Designing a minibinder against a Bacteroidales lipoyl-binding domain-containing protein

The target was a lipoyl-binding domain-containing protein from Bacteroidales, possibly just one domain of the full protein.

Target sequence: MSNTKYEKLQIDGVEYKTTFTSKWINRKKWEEPNLNLIESHIPGTILNINVKEGQEVEADDVLLTLQAMKMNNKITAPFSAKIKKIYVKAGDQIAKDTLMIELEE

The starting design was a 93-residue minibinder: GVINIGGPDGVPVITEDANGNTMTLIFPNENPPPPDENVLRTIRIVRPLLPERDVRRLYRAFDRLRRERMPPDELEMRMIARIGAYLLRAALQ

Modelled complex:
Amino acid sequence: MSNTKYEKLQIDGVEYKTTFTSKWINRKKWEEPNLNLIESHIPGTILNINVKEGQEVEADDVLLTLQAMKMNNKITAPFSAKIKKIYVKAGDQIAKDTLMIELEE
Amino acid sequence: GVINIGGPDGVPVITEDANGNTMTLIFPNENPPPPDENVLRTIRIVRPLLPERDVRRLYRAFDRLRRERMPPDELEMRMIARIGAYLLRAALQ
Repeated sequence: MSNTKYEKLQIDGVEYKTTFTSKWINRKKWEEPNLNLIESHIPGTILNINVKEGQEVEADDVLLTLQAMKMNNKITAPFSAKIKKIYVKAGDQIAKDTLMIELEE
Repeated sequence: GVINIGGPDGVPVITEDANGNTMTLIFPNENPPPPDENVLRTIRIVRPLLPERDVRRLYRAFDRLRRERMPPDELEMRMIARIGAYLLRAALQ
């Protein structure tokens, strides 16, 4: 009936009992981020885009170059995927958390 | 005592001793951190309430249970129970 769980332990001769109720057992888990969405985590300017929609890429292939904080940041593929959609173009100045590329496996 | 590290609508976990003294830790209900991160987050938050010796014991226990490959959800519950026990002990001194 009850989904209550208990942990018992002894520390330096003293016994303790800890109760985990069904609310603990049924709490909502963190949903995994959508890893197919390639977002910029910093503001910057798109210098070039190295891929096209429909193109297949492998892990570590360069997708685009983002200039931020006076550095050229190469944005790479995290795993093998196909380019579903590109939301940015060379020359765009983008804000933090801008969606740049969507992948599909 | 009660320590709320989960915000509103949190999930209580209650530790008690043989004399009926209790320590309640309240955890996030929605989007809880993964088990290992929740343990480390909890230790960091409650560290000012514990002697450093007990903090070191908690980190050693965490490291040991990970090396023994305890399933993450079981490891989380065992570590939270230990944290609750140390907090209750510290509160009674």

The site covered at the outset included target strands carrying E7, I11 and Y16 through F20, a short helix with K23 and W24, and the loop after it. The binder's second strand paired with the backbone of target K17 and T19, while its third helix lay over target Y16, F20 and W24, with salt bridges around them.

All structures and binding effects described here were computed, and none was measured. Each mutant was built on and compared with the best design so far, called the reference.

P33H/D36L/D73E was expected to be a stronger binder than the starting design and became the reference. In the binder's first helix, D36 had lacked a stable partner, whereas leucine lay against target E32 and L35 and made a backbone hydrogen bond to E32. Binder H33 only grazed target R27, and E73 rested against target K29 without the salt bridge that D73 had made. Binder P34 also gained contact with target E31 and E32, while binder D9 and G10 lost their bonds to target K23. Replacing an acid with a hydrophobic residue beside a glutamate and a leucine made chemical sense, but no single change could be given the credit.

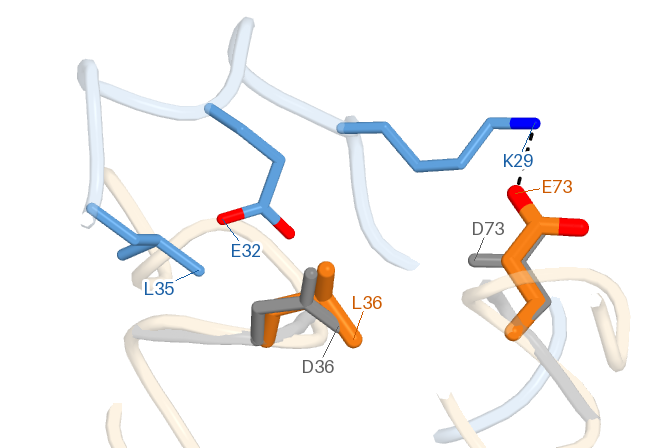
D36L and D73E near target K29, E32 and L35, with the old binder laid onto the new pose, old side chains in gray, new ones in orange and target residues in blue. Here and below, any dashes link polar atoms that lie close in one sampled model; a bond that most other predictions lack is treated as absent in the text.

A18P was predicted to be harmful and was dropped. The alanine, in the loop after the binder's second strand, had only brushed target E15, while proline sat against both V14 and E15 of the target. The bonds from binder D9 and G10 to target K23 also returned. These added contacts did not explain the loss.

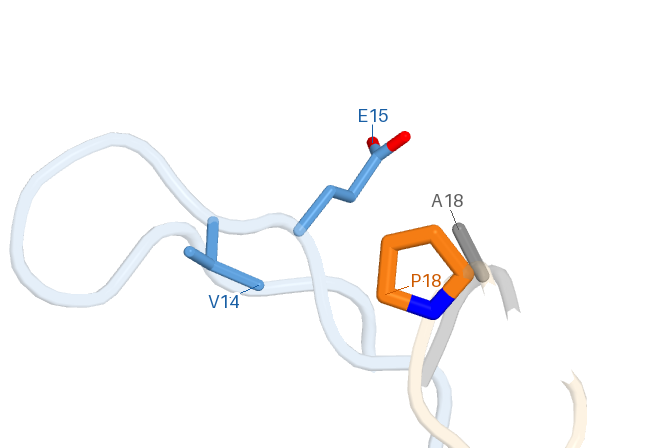
A18P beside target V14 and E15.

A18P/P28N/R44Q was predicted to be harmless but no improvement, so the reference stayed. Proline again met target V14 and E15, and binder position 28 remained at the fringe of target R27. In the first helix, R44 had leaned on and hydrogen-bonded to target H41, whereas glutamine only skimmed target T76. The other changes may have offset the proline's cost, though the contacts did not show how.

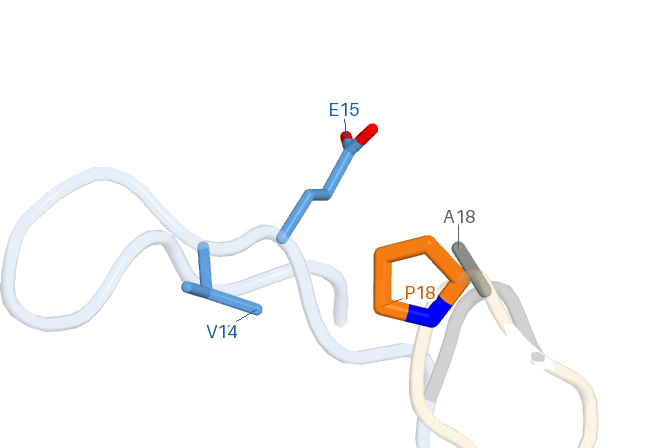
The A18P change of the triple mutant, with target V14 and E15.

F27Y gave a large predicted loss. F27, in the binder's third strand, had rested on target W24, and with tyrosine the binder could no longer be placed reliably on the target. Tyrosine differs only by a hydroxyl, so there may have been no room or hydrogen-bonding partner for that group in this aromatic contact.

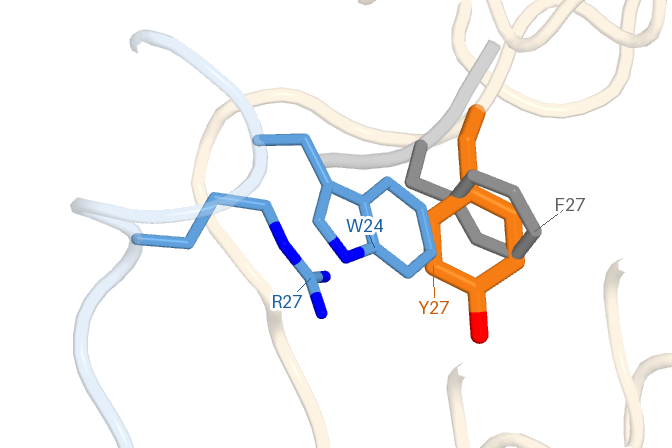
F27Y with target W24 and R27.

R82P was expected to hurt. The arginine, in the binder's third helix, had made glancing contact with target L9 and I11. Proline sat more closely against L9, and the binder's loop contacts shifted around target R27 and K28. Proline lacks the backbone NH that a helix uses for hydrogen bonding, so strain in this interface helix probably outweighed the closer fit.

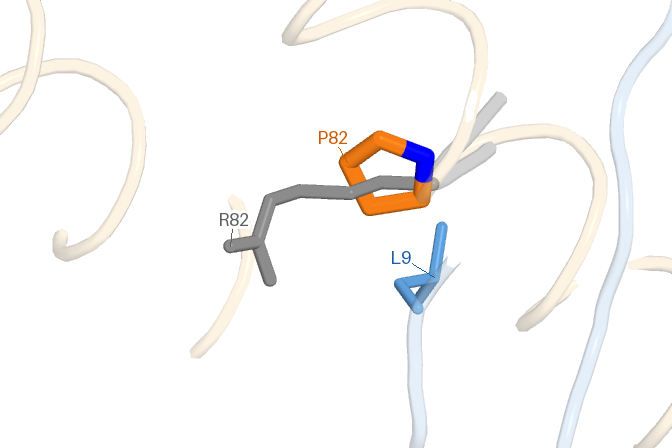
R82P next to target L9.

E76D was expected to be a much weaker binder. Both acids, on the binder's third helix, lay against target W24, and the mutant even added contacts with target K23 and I11, so the contacts offered no clear cause. Aspartate is one methylene shorter and may have covered the tryptophan less well, or been less able to reach target R27, the glutamate's salt-bridge partner in the starting design.

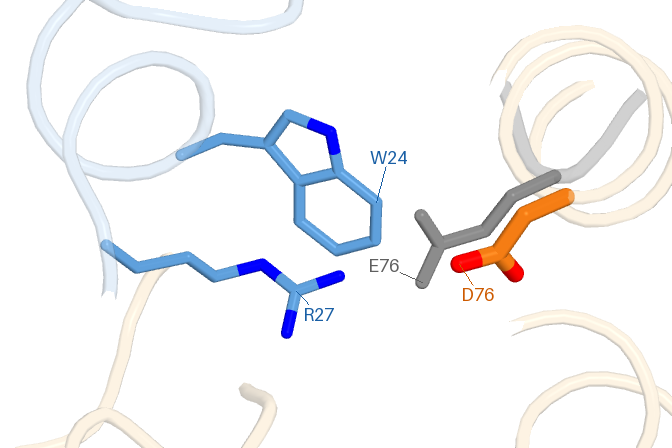
E76D with target W24 and R27.

V11T/I80L brought a predicted loss. Binder position 11 still touched target K23 and W24, and position 80 still touched target F20 and W24, although binder N29 lost its contact with K23. Threonine put a hydroxyl where valine had a methyl, and leucine moved the side chain's branch point. Either could have worsened the fit around the tryptophan.

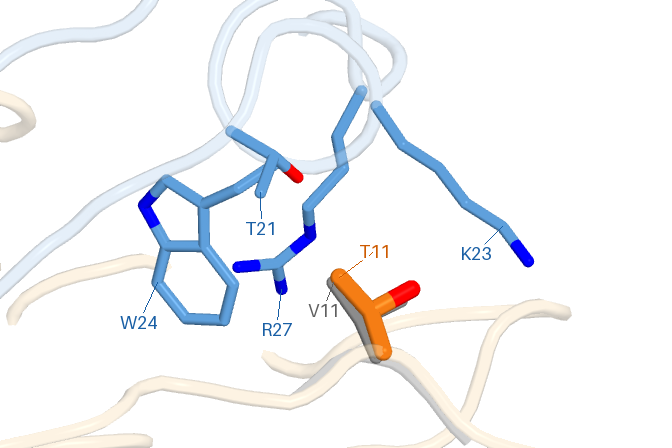
V11T among target T21, K23, W24 and R27.

E37I/R89K was predicted to be very harmful. In the binder's first helix, isoleucine kept the contact with target P33 and added one with target L35, but the backbone hydrogen bond from position 37 to target E32 disappeared. Binder P34 and L40 also came away from target E32 and L35, respectively. Lysine at 89 preserved the salt bridge with target D12. The cost may have come from a shifted first helix or from lysine's more limited hydrogen bonding, and this mutant could not separate the two.

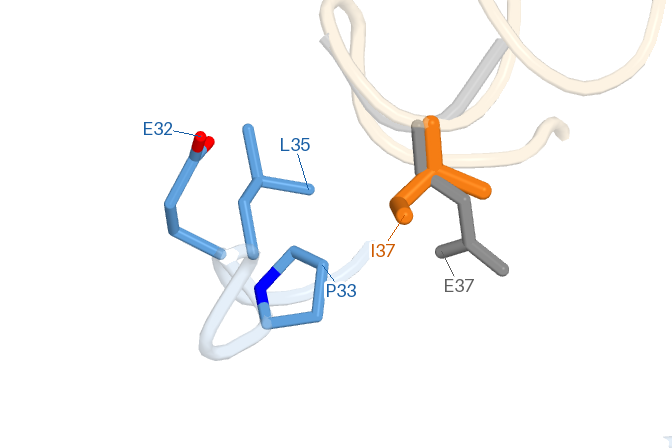
E37I beside target E32, P33 and L35.

P34G was expected to help, and it joined the first three changes in the reference. The proline, in the loop leading into the binder's first helix, had lain against target W30, E31 and E32, a stretch that glycine only brushed. Backbone hydrogen bonds formed from binder G10 to target K23 and from binder N31 to target W30, while binder N29 and P32 lost contact with target K23 and R27. A more flexible loop may have let the surrounding backbone settle into a better position.

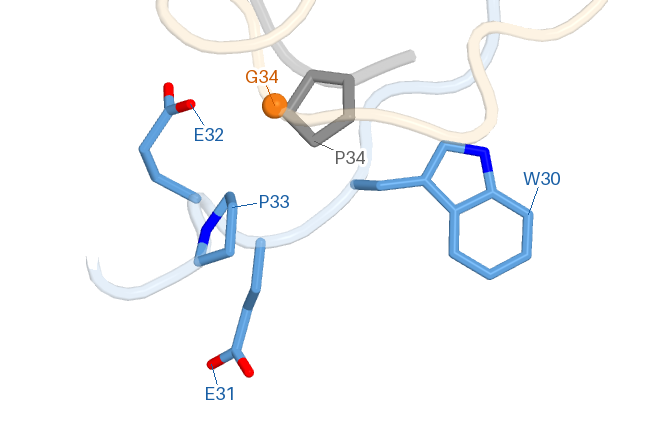
P34G along target W30, E31, E32 and P33.

For T15I/V55E/E76K, the predicted loss was large. T15, in the binder's pairing strand, had touched target Y16 and hydrogen-bonded to target T18. Isoleucine could not make that bond and sat loosely there. Binder K76 still lay on target W24 but brought a positive charge close to target R27, and position 55 lost a faint contact with target D60. Binder L36 also pulled away from target E32. The missing hydroxyl and the charge repulsion were both plausible causes, and new backbone bonds to target E15 and T21 evidently did not compensate.

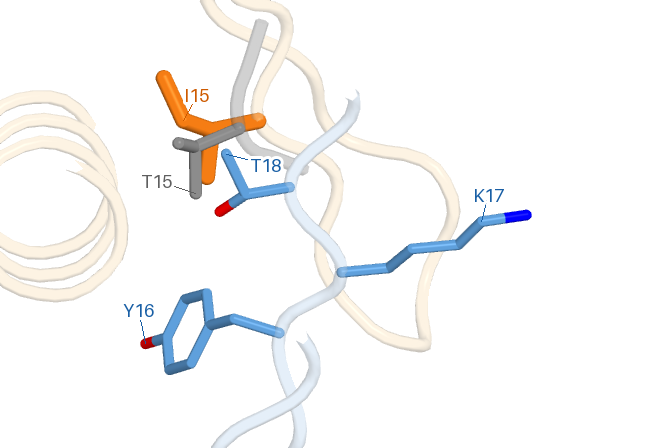
T15I against target Y16, K17 and T18.

A18P/N31G produced a large predicted gain and became the reference. As before, binder P18 covered target V14 and E15. Glycine at 31 gave up the backbone hydrogen bond to target W30, binder P35 came to rest on target E32, and binder A85 lost contact with target I11. A second glycine may have helped the loop adapt to the target. However, N31G was never tried alone, and A18P alone had been unfavorable before P34G was present, so the gain could be assigned only to the pair in this background.

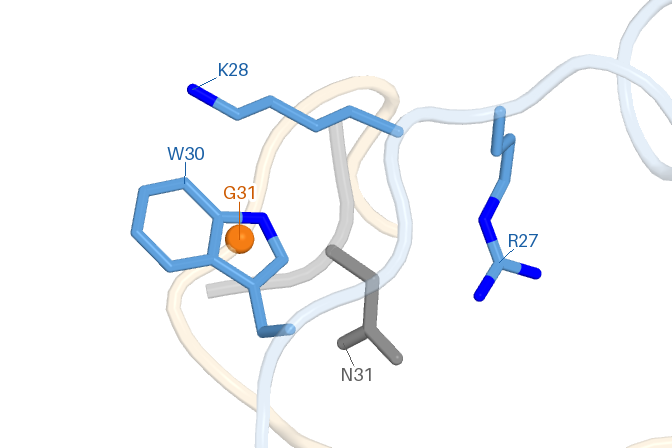
N31G near target R27, K28 and W30.

I14N/H33F was expected to hurt badly. Binder position 14 kept its backbone pairing with target T19, and phenylalanine at 33 remained peripheral, grazing target K29 and W30. Binder R82 lost contact with target L9, but that hardly explained so large an effect. Asparagine favors strands much less than isoleucine and may have destabilized the pairing strand.

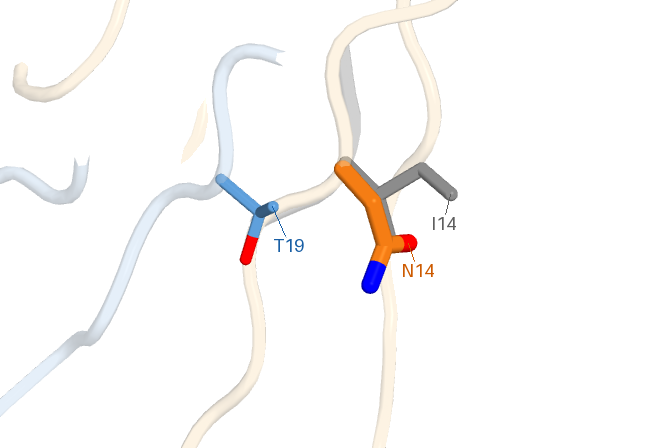
I14N opposite target T19.

R56L was predicted to be strongly harmful. From the binder's second helix, the arginine had hydrogen-bonded to the backbone of target A59, lain along target D60 and formed a salt bridge with target D61. Leucine scarcely reached this loop, and the hydrogen bond from binder R44 to target H41 was lost as well. This acidic patch appeared to need a long, positively charged hydrogen-bond donor.

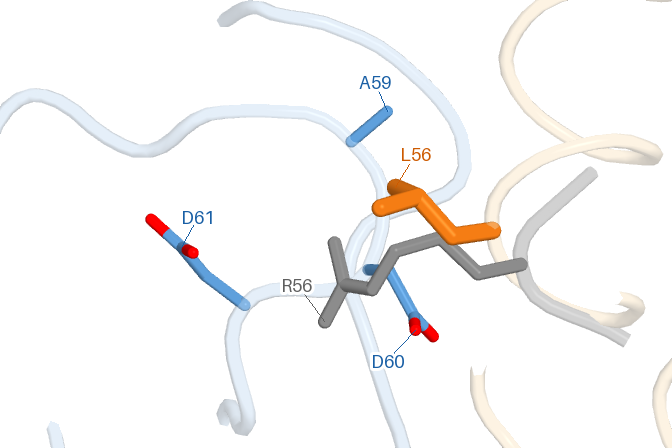
R56L facing target A59, D60 and D61.

D9E/D63E was expected to be a far weaker binder, although both changes preserved charge. Binder position 9 stayed in marginal contact with target K23. D63, in the second helix, had fitted against target F79 and S80 and hydrogen-bonded to both the backbone and side chain of that serine, whereas glutamate held no lasting contact. The extra methylene at 63 was the likelier cause, though it was not tested separately.

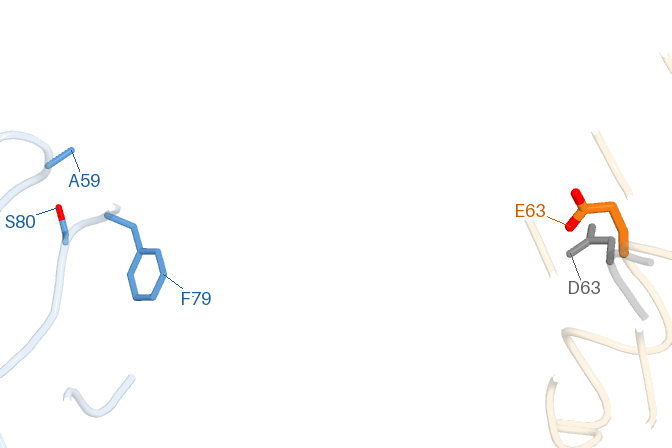
D63E with target A59, F79 and S80.

R47N/R60Y/R82N led to a large predicted loss. Binder position 47 lost its salt bridge with target D60, position 60 lost a light touch on target A59, and N82 stayed against target L9. A new salt bridge joined binder E30 to target K28, but binder L36 lost its backbone bond to target E32. Removing positive charge near the target's acidic loop probably contributed, in line with R56L.

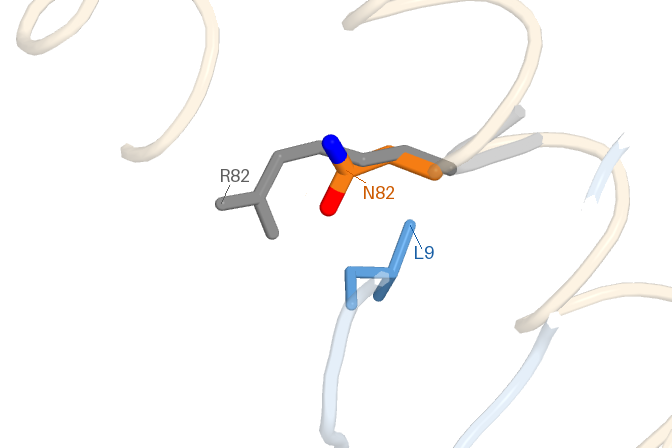
R82N next to target L9.

T15V was expected to hurt greatly. Valine is nearly the same shape as threonine and still sat against target Y16 and T18, but it could not hydrogen-bond to T18. Farther away, the salt bridge from binder R56 to target D61 was also lost. Taken with the earlier mutant containing T15I, this single change suggested that the threonine's hydroxyl was important.

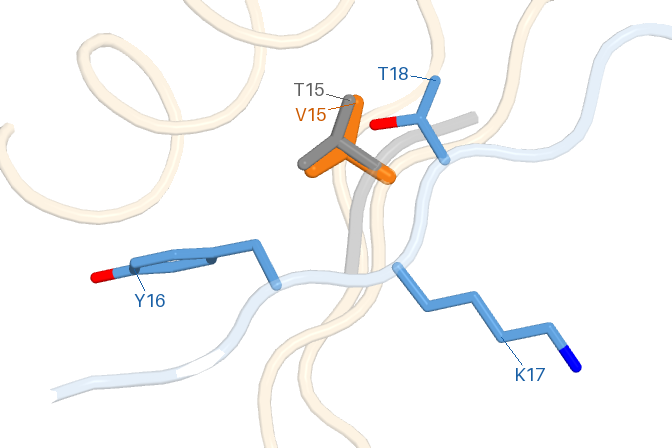
T15V against target Y16, K17 and T18.

L36I/R44K was predicted to be highly harmful. Isoleucine only skimmed target E32 and L35, where leucine had fitted closely, and the backbone bonds from binder positions 36 and 37 to target E32 both disappeared. Lysine did not reproduce the arginine's hold on target H41. These two conservative changes seemed to loosen the binder's first helix, with the share of each unknown.

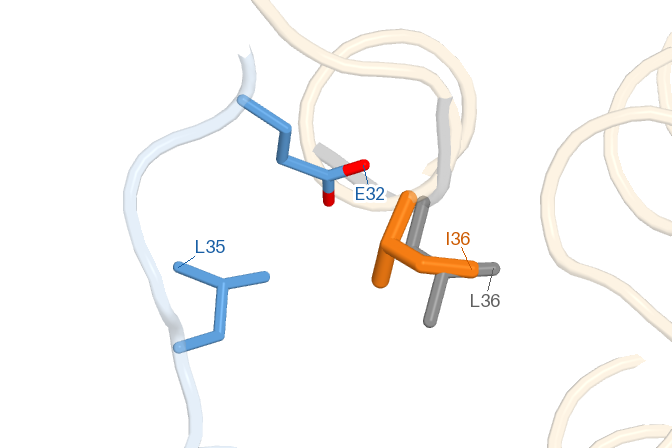
L36I beside target E32 and L35, with the old binder laid onto the new pose.

With L36Y, the predicted loss was again large. Tyrosine kept the backbone bond to target E32 and the contacts with target E32 and L35, so these did not account for the result. The bulkier, more polar ring may simply have suited this spot less well than leucine.

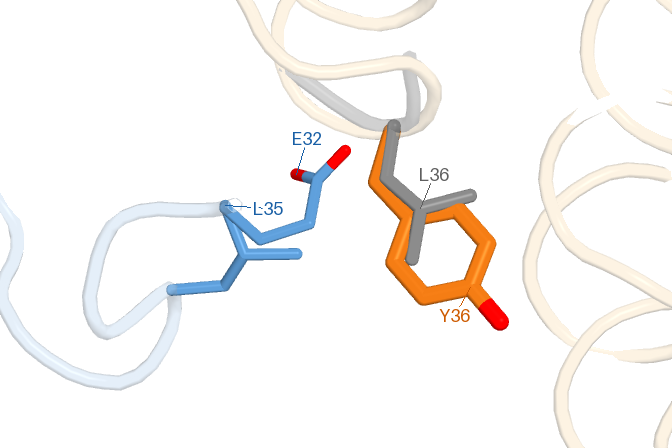
L36Y beside target E32 and L35.

E16W/E76W was expected to be a much weaker binder, and no reliable bound arrangement emerged. Binder E16 had paired with the backbone of target K17, while E76 had lain on target W24 and formed a salt bridge with target R27. Two bulky tryptophans may have crowded the interface, and neither could supply a negative charge.

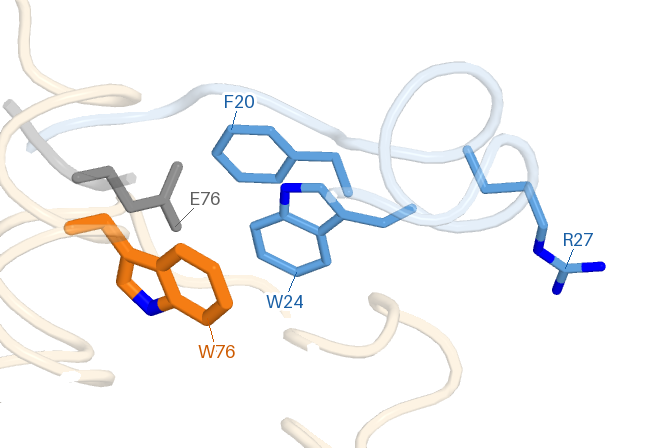
E76W with target F20, W24 and R27.

The best design overall was the reference established by A18P/N31G. It carried A18P/N31G/P33H/P34G/D36L/D73E and was expected to be a much stronger binder than the starting design.

Final sequence: GVINIGGPDGVPVITEDPNGNTMTLIFPNEGPHGPLENVLRTIRIVRPLLPERDVRRLYRAFDRLRRERMPPEELEMRMIARIGAYLLRAALQ

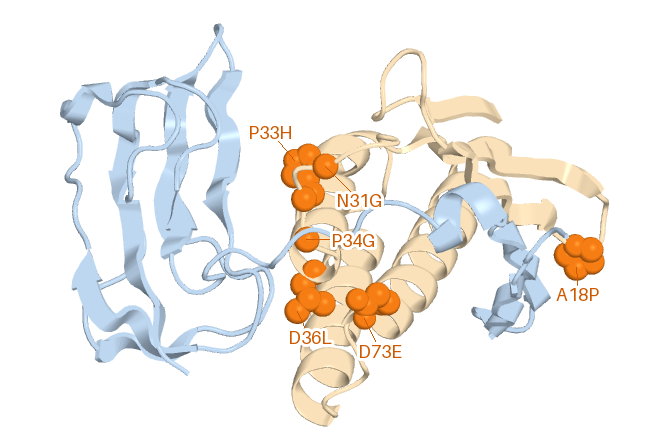
The whole final complex, with the target in pale blue, the binder in pale orange and side chains that differ from the start as orange spheres.

The predictions favored a binder that paired a strand with target K17 and T19, with a strand-forming residue at 14 and threonine at 15 to hydrogen-bond to target T18. Around target F20 and W24, they favored closely fitting hydrophobic side chains at binder V11, V13, F27 and I80, plus glutamate at 76 within reach of target R27. Along target W30 to L35, the preferred binder had glycines at 31 and 34 followed by leucine at 36. Proline at 18 was part of a predicted gain only together with those glycines. The favored polar contacts joined binder R47 and especially R56 to the target's acidic D60 and D61, and the short aspartate at binder 63 to target S80.

The predictions argued against proline at 82 in the third helix, adding a hydroxyl at 27 or removing it at 15, a shorter acid at 76, tyrosine at 36, and stripping positive charge from the face toward the acidic loop. Even swaps that preserved charge or general shape often carried a large predicted cost at this interface.